# Side-chain swaps in a minibinder for guanylate kinase

The target is a guanylate kinase from the Terrabacteria group, an enzyme that phosphorylates GMP. Its site is rich in arginine, with several glutamates and patches of aromatic and aliphatic side chains.

Target sequence: MKNLKKLIIITGPSGVGKGTVIKELLDRNKDIWLSISATTRNPRVGEKDDLNYYFIGEERFKDMIDKKEFLEWAQFAGNYYGTPLSTVNEKIEKGFIVLLEIEVEGAKQIKEKFPESLSIFLLPPSKEELEKRIRNRGTEKEEAIDRRLSRANYEIASSNQFDFVLTNHDVDETVKEVLKIIKS

Starting minibinder, 90 residues: MNEKDKKEALEFLQWAKEELLADEEGDNDSMYMFIDLVELYMRQIKEGKDPLKIMEKLVEYLEGINSELNPLLEKIYQKAVKLADEFKKN

Backbone model:
């Protein structure tokens, strides 16, 4: 891939508001395309091929692994998920900025293979704010609270491996910061 | 005793699946993959896996994805913790 600056990785914890930030990015910027993953699971009611996922068979998925046709891939809950290289290359060649919303492990795979790709980690507001949210729900044992806070500390430490780290206090400001990064 | 726990776990996981499917407005990528996990756990319980061990795995997973940041995921987490505690008494 020749235009790796056009490959943008957004990652972070599931509840940090990634989806909202991504939706606003896509709504405001028609030259950004959100990558569609391939999966071996069957479509659920209401899901459409080429819209939600590329639904492919396990045999074909494994063949694509062997031929190194995925940018990244993982197995989860008995199914495979992956980002096909061909669709990313096609969109980059057409002039799109390709946005990948993937989990931290997939992001690490891509950074290892393509160090020039641009990675953005979204953090929740703060450790103190997370602690307030966990404690304000109000019935948890201290041991569970400690485990959940230790997880947050680990994620903050892990964010150092990414090119940019943004705290999502306000979606509009986060979107502006991401666009600033992308256009820099 | 185990049959009561199996029934409660399956009813809870079915409820969680239905809530996740109805909530298409949130973080959809995490929700789609989490539904896969819920379905796997339902199959494992039907196949005879220990409901307590399954609830403990579910709790660990939800802690690993910061369920506290999403109201539906946090609700599922709290119910899973309660069920695990109940199953330990049996």
């Amino acid at each position: 891939m020749k235009n790796l600056k056009k490959l943008i990785i957004i990652t972070g914890p599931s509840g940090v508001g990634k989806g909202t930030v991504i939706k606003e990015l896509l709504d405001r910027n028609k030259d950004i395309w959100l990558s569609i993953s391939a999966t071996t699971r069957n479509p659920r009611v209401g899901e459409k091929d080429d819209l939600n996922y590329y639904f492919i068979g396990e045999e074909r998925f494994k063949d694509m692994i062997d031929k190194k046709e995925f940018l990244e891939w993982a197995q989860f809950a008995g199914n495979y998920y992956g980002t096909p290289l061909s669709t990313v290359n096609e969109k980059i060649e057409k002039g799109f900025i390709v946005l990948l919303e993937i989990e931290v492990e997939g992001a690490k795979q891509i950074k290892e293979k393509f160090p020039e790709s641009l990675s953005i980690f979204l953090l929740p507001p703060s450790k103190e704010e997370l602690e307030k949210r966990i404690r304000n729900r109000g019935t948890e044992k201290e041991e569970a609270i400690d485990r959940r806070l230790s997880r947050a500390n680990y994620e903050i430490a892990s964010s150092n491996q990414f090119d940019f780290v943004l705290t999502n206090h306000d979606v509009d400001e986060t979107v502006k910061e991401v666009l600033k990064i992308i256009k820099s | 005793m185990n049959e009561k726990d199996k029934k409660e776990a399956l009813e809870f996981l079915q409820w969680a699946k239905e809530e996740l499917l109805a909530d298409e407005e949130g973080d959809n990528d995490s929700m789609y993959m989490f539904i896969d996990l819920v379905e796997l756990y339902m199959r494992q319980i039907k196949e005879g896996k220990d409901p307590l061990k399954i609830m403990e795995k579910l709790v660990e997973y939800l802690e690993g994805i910061n369920s506290e940041l999403n109201p539906l995921l946090e609700k599922i987490y709290q119910k899973a913790v309660k069920l695990a505690d109940e199953f330990k008494k049996n």

All structures and binding outcomes here come from a model, and none has been measured. Each round alters the binder and is compared with the baseline, the best design up to that point.

## Round 1: tryptophan in place of Asp85

What does a bulky aromatic ring do on helix 4?

Prediction: Computed binding holds level, and the baseline stays. Aspartate and tryptophan both merely graze the target's Lys141, so the ring apparently has little to rest against.

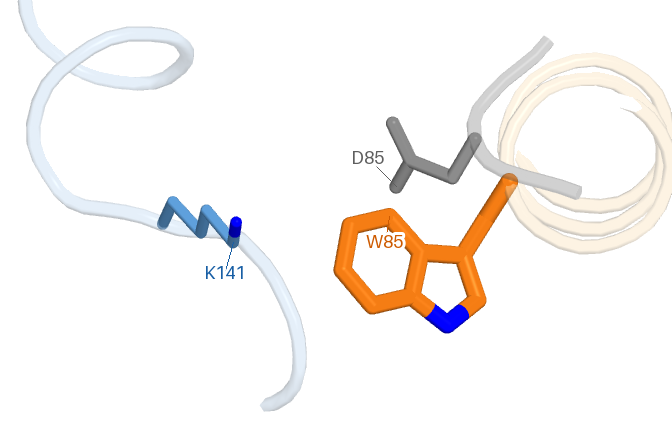
Tryptophan (orange) in place of binder Asp85 (gray), near the target's Lys141 (blue). Only one of the repeated predictions is pictured each time, with dashes for its possible hydrogen bonds; the text goes by what most predictions agree on, which may be fewer bonds.

## Round 2: arginine in place of Asp27, tyrosine in place of Glu74

How does the binder fare without these two acids?

Prediction: It scores alongside the baseline, which is retained. Neither residue at loop position 27 makes a lasting target contact. On helix 4, tyrosine still lies against the target's Arg137 but gives up salt bridges to Arg137 and Arg148. Removing a negative charge near target Glu140 may compensate.

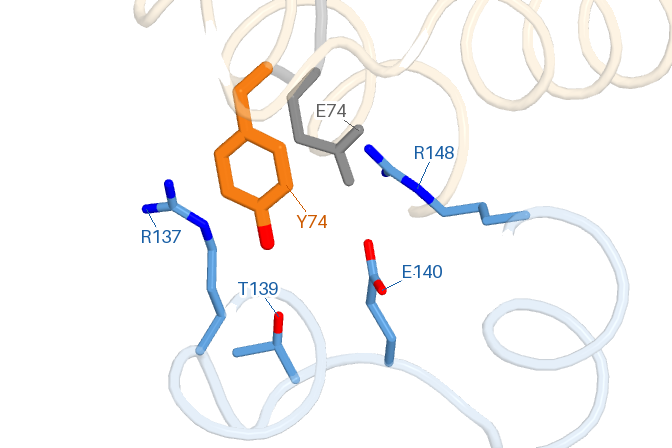
Tyrosine in place of binder Glu74, with target Arg137, Glu140 and Arg148.

## Round 3: proline in place of Ile65

What follows from a rigid ring in helix 3?

Prediction: The model tolerates the swap, but it is not carried forward. Isoleucine skims the target's Ser14 and Gly15, whereas proline nestles against Leu130, Ala152 and Glu155. The contacts do not explain why this brings no gain.

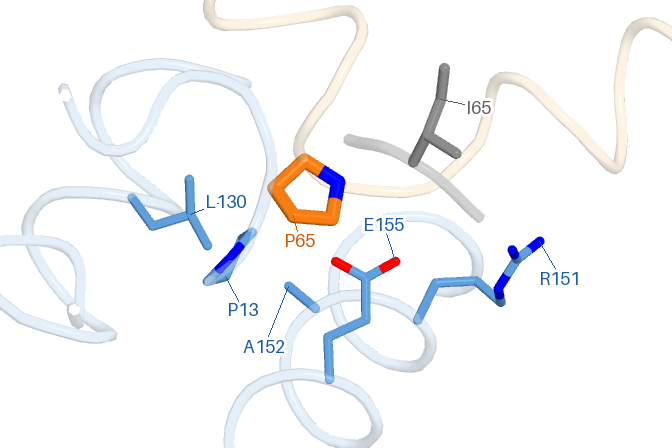
Proline in place of binder Ile65, with the old binder overlaid on the new pose near target Leu130, Ala152 and Glu155.

## Round 4: lysine in place of Glu74

What does reversing this charge on helix 4 do?

Prediction: Computed binding goes down, so glutamate stays. It pairs with the target's Arg137 and Arg148, which would probably repel lysine. The model cannot place the variant reliably, leaving its contacts unknown.

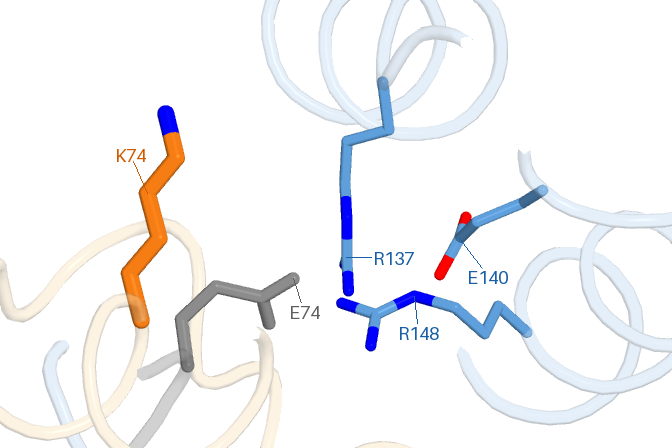
Lysine in place of binder Glu74, with target Arg137, Glu140 and Arg148.

## Round 5: asparagine in place of Leu69, arginine in place of Glu74

How do a polar loop residue and a basic helix residue fare together?

Prediction: The predicted loss is large, and neither swap is kept. Binder Leu69 sits against target Gly15, Pro124 and Leu130, a mostly nonpolar surface ill suited to an amide, while the new arginine would face the target's own arginines. Either swap could contribute, and the variant has no dependable modelled placement.

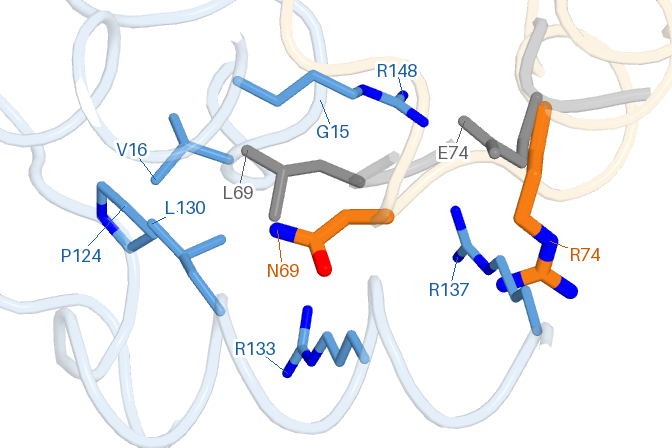
Asparagine and arginine in place of binder Leu69 and Glu74, overlaid on the baseline pose near target Pro124, Leu130, Arg137 and Arg148.

## Round 6: aspartate in place of Tyr32

What happens when a small acid replaces a ring on helix 2?

Prediction: The variant scores above the baseline and replaces it. Tyrosine simply leans on the target's Tyr53. Aspartate keeps that contact, adds a hydrogen bond to it and forms a salt bridge with target Arg41, which probably outweighs the like charge of nearby target Glu47.

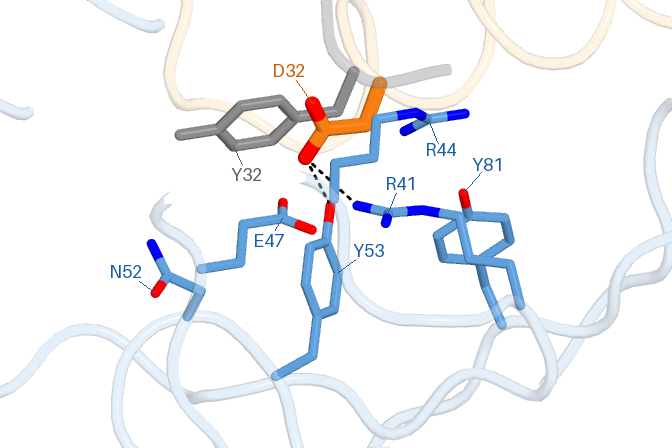
Aspartate in place of binder Tyr32, with target Arg41, Glu47 and Tyr53.

## Round 7: asparagine in place of Ile65

Does polarity matter at this helix 3 position?

Prediction: By the model, binding is about as likely as before, and isoleucine remains. Its contact with the target's Ser14 fades to a light touch with asparagine. As proline is also tolerated, this position seems undemanding.

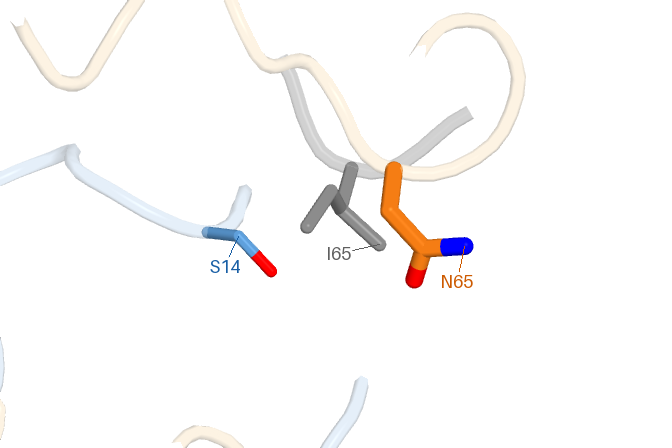
Asparagine in place of binder Ile65, beside target Ser14.

## Round 8: aspartate in place of both Ile35 and Ser67

What comes of adding two acids near target arginines?

Prediction: Computed binding drops sharply, and the baseline stands. Binder Ile35, on helix 2, rests against target Arg44, and binder Ser67, in a loop, hydrogen-bonds to target Arg148. Lost packing or the cost of burying a charge may be responsible, but the variant's placement is uncertain and neither swap is tested alone.

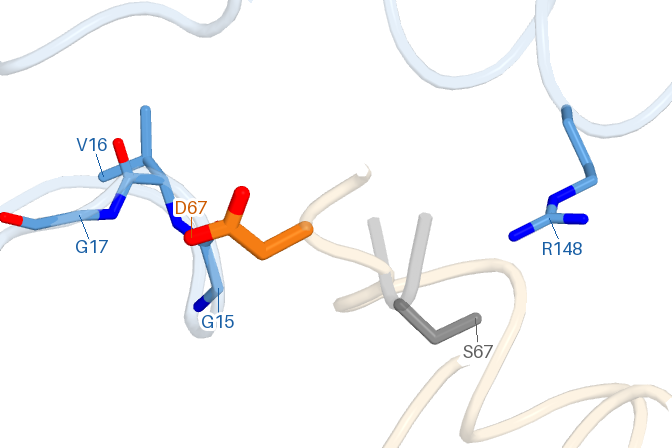
Aspartate in place of binder Ser67, overlaid on the baseline pose near target Gly15, Val16, Gly17 and Arg148.

## Round 9: aspartate in place of Glu74

Does the length of this acid matter?

Prediction: The two score about equally, so glutamate is retained. The shorter side chain forms its salt bridge with the target's Arg137 instead of Arg148, plausibly an even trade.

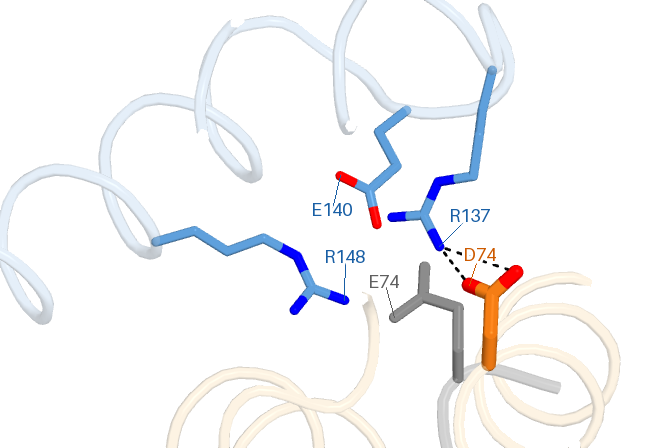
Aspartate in place of binder Glu74, with target Arg137, Glu140 and Arg148.

## Round 10: arginine in place of Asp29

How does a charge reversal on helix 2 play out?

Prediction: This is a predicted gain and becomes the baseline. Aspartate hydrogen-bonds to the target's Ser37 and Tyr53. Arginine keeps the Ser37 bond, forms salt bridges with target Glu72 and Glu103, and lies along Tyr81 and Ile102. Its reach and charge appear to suit this acidic patch.

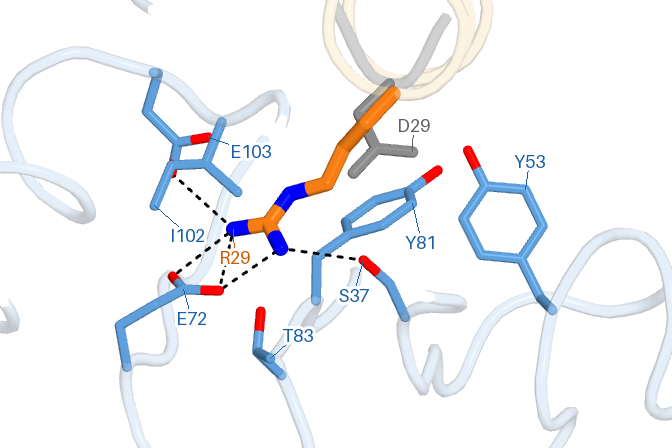
Arginine in place of binder Asp29, with target Ser37, Glu72, Tyr81 and Glu103.

## Round 11: asparagine in place of both Asp27 and Ser30

What do two amides do around the start of helix 2?

Prediction: Computed binding barely moves, and neither is kept. Binder Asn27 brushes target Asn52, while position 30 stays only loosely in touch with the target. Binder Arg29 and Met33 each lose some packing, apparently at little cost.

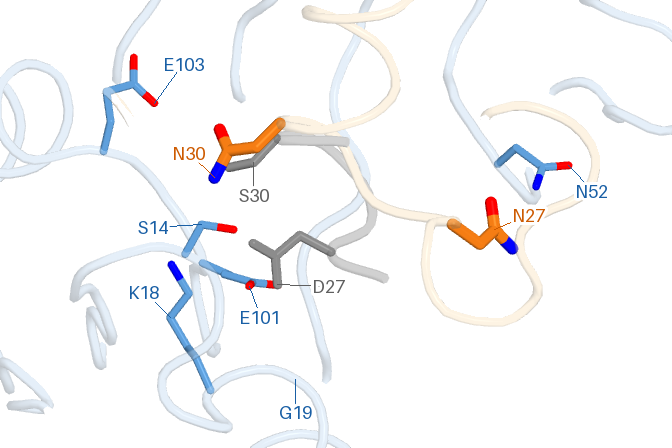
Asparagines in place of binder Asp27 and Ser30, with target Lys18, Asn52 and Glu103.

## Round 12: alanine in place of Ser67, glutamate in place of Gln78

What if the loop drops a hydroxyl while helix 4 takes on an acid?

Prediction: The pair is predicted to be tolerated, leaving the baseline unchanged. Alanine loses the hydrogen bond to target Arg148, suggesting that it is dispensable. Binder position 78 hardly reaches the target with either side chain.

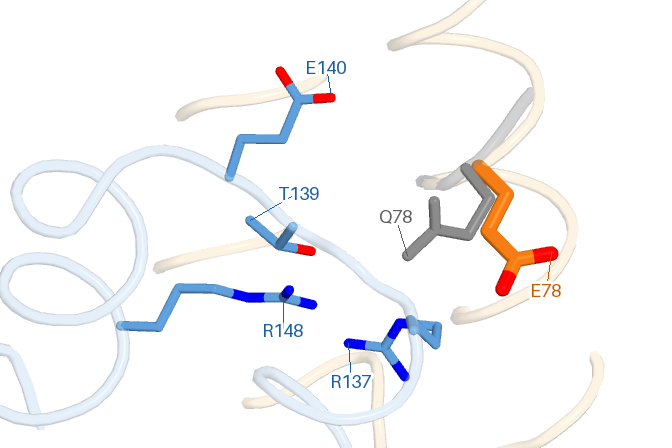
Glutamate in place of binder Gln78, with target Arg137, Thr139, Glu140 and Arg148.

## Round 13: leucine in place of Ser30

How does a larger, nonpolar residue fare here on helix 2?

Prediction: It scores level with serine, which stays. Leucine only grazes the target's Ser14 and Glu103, much as serine does, so it probably buries little surface.

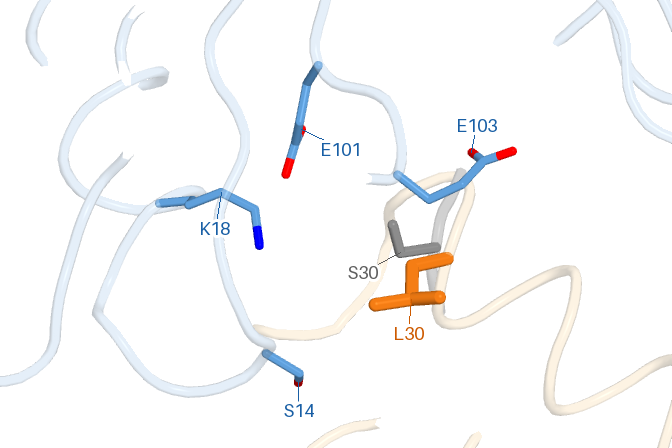
Leucine in place of binder Ser30, with target Ser14, Lys18, Glu101 and Glu103.

## Round 14: arginine in place of Asp27, isoleucine in place of Glu68

What results when one loop acid turns basic and another nonpolar?

Prediction: Computed binding goes up, and both swaps enter the baseline. Unlike the aspartate, binder Arg27 pairs with target Glu47, though close to the like charges of Arg41 and Arg44. Glutamate at binder position 68 touches target Leu130 and Ile134 and bridges to Arg148, whereas isoleucine fits against Arg133, Ile134 and Arg137. Nonpolar packing may help, but neither swap is isolated, so the credit belongs to the pair.

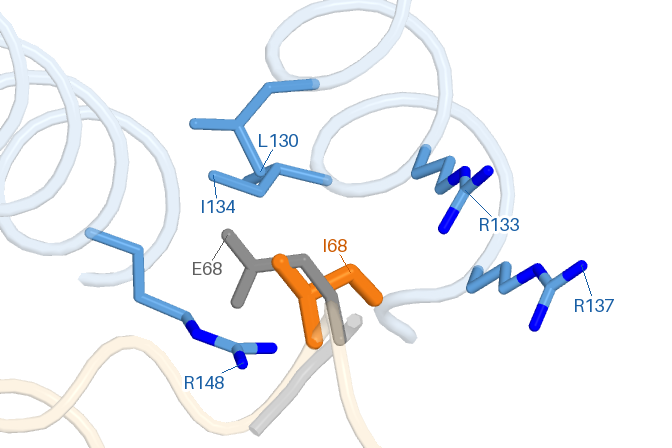
Isoleucine in place of binder Glu68, with target Arg133, Ile134 and Arg137.

## Round 15: glycine in place of Asp32

What does removing this helix 2 side chain do?

Prediction: The swap is predicted to be severely damaging, so aspartate stays. Glycine loses the bonds to target Arg41 and Tyr53 and scarcely meets Arg44 and Tyr81. Binder Arg27 also parts from target Glu47, and glycine may loosen the helix.

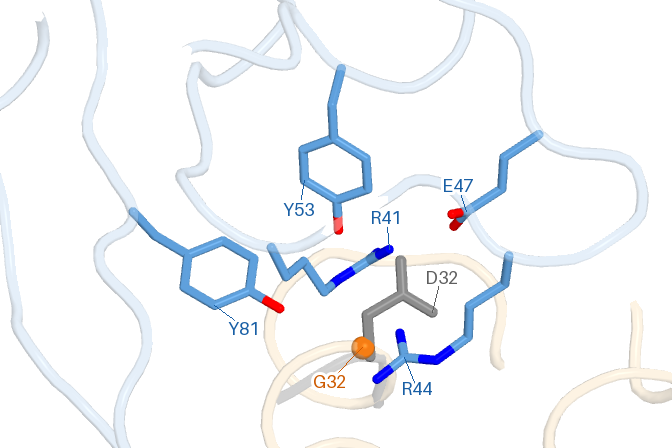
Glycine in place of binder Asp32, with target Arg41, Arg44, Tyr53 and Tyr81.

## The design with Arg27, Arg29, Asp32 and Ile68

The best design, from round 14, scores far above the start and has a confidently predicted interface.

Final sequence: MNEKDKKEALEFLQWAKEELLADEEGRNRSMDMFIDLVELYMRQIKEGKDPLKIMEKLVEYLEGINSILNPLLEKIYQKAVKLADEFKKN

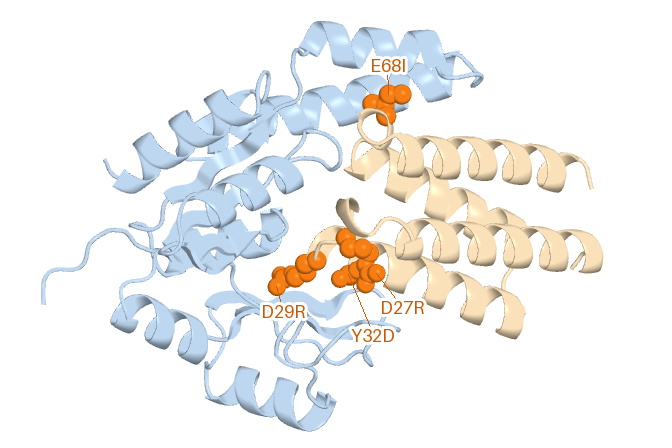
The whole final complex, with the target pale blue, the binder pale orange and side chains that differ from the start as orange spheres.

## What this target wants from a binder

The predictions favor charges matched to each patch. Binder helix 2 does best with aspartate at 32, facing target Arg41 and Tyr53, and arginine at 29, reaching target Glu72 and Glu103. Arginine at binder position 27 and isoleucine at 68 are favored together.

Other modelled contacts go untested. Binder Asp36 and Glu39 pair with target Arg44, while binder Met33, Leu37 and Tyr61 cover target Phe76.

The predictions disfavor glycine at binder position 32 and positive charge at 74, where either acid serves. Paired swaps also suggest keeping Ile35 and Leu69 nonpolar and avoiding aspartates at 35 and 67 together. Binder positions 30, 65, 78 and 85 accept the swaps tried without a predicted gain.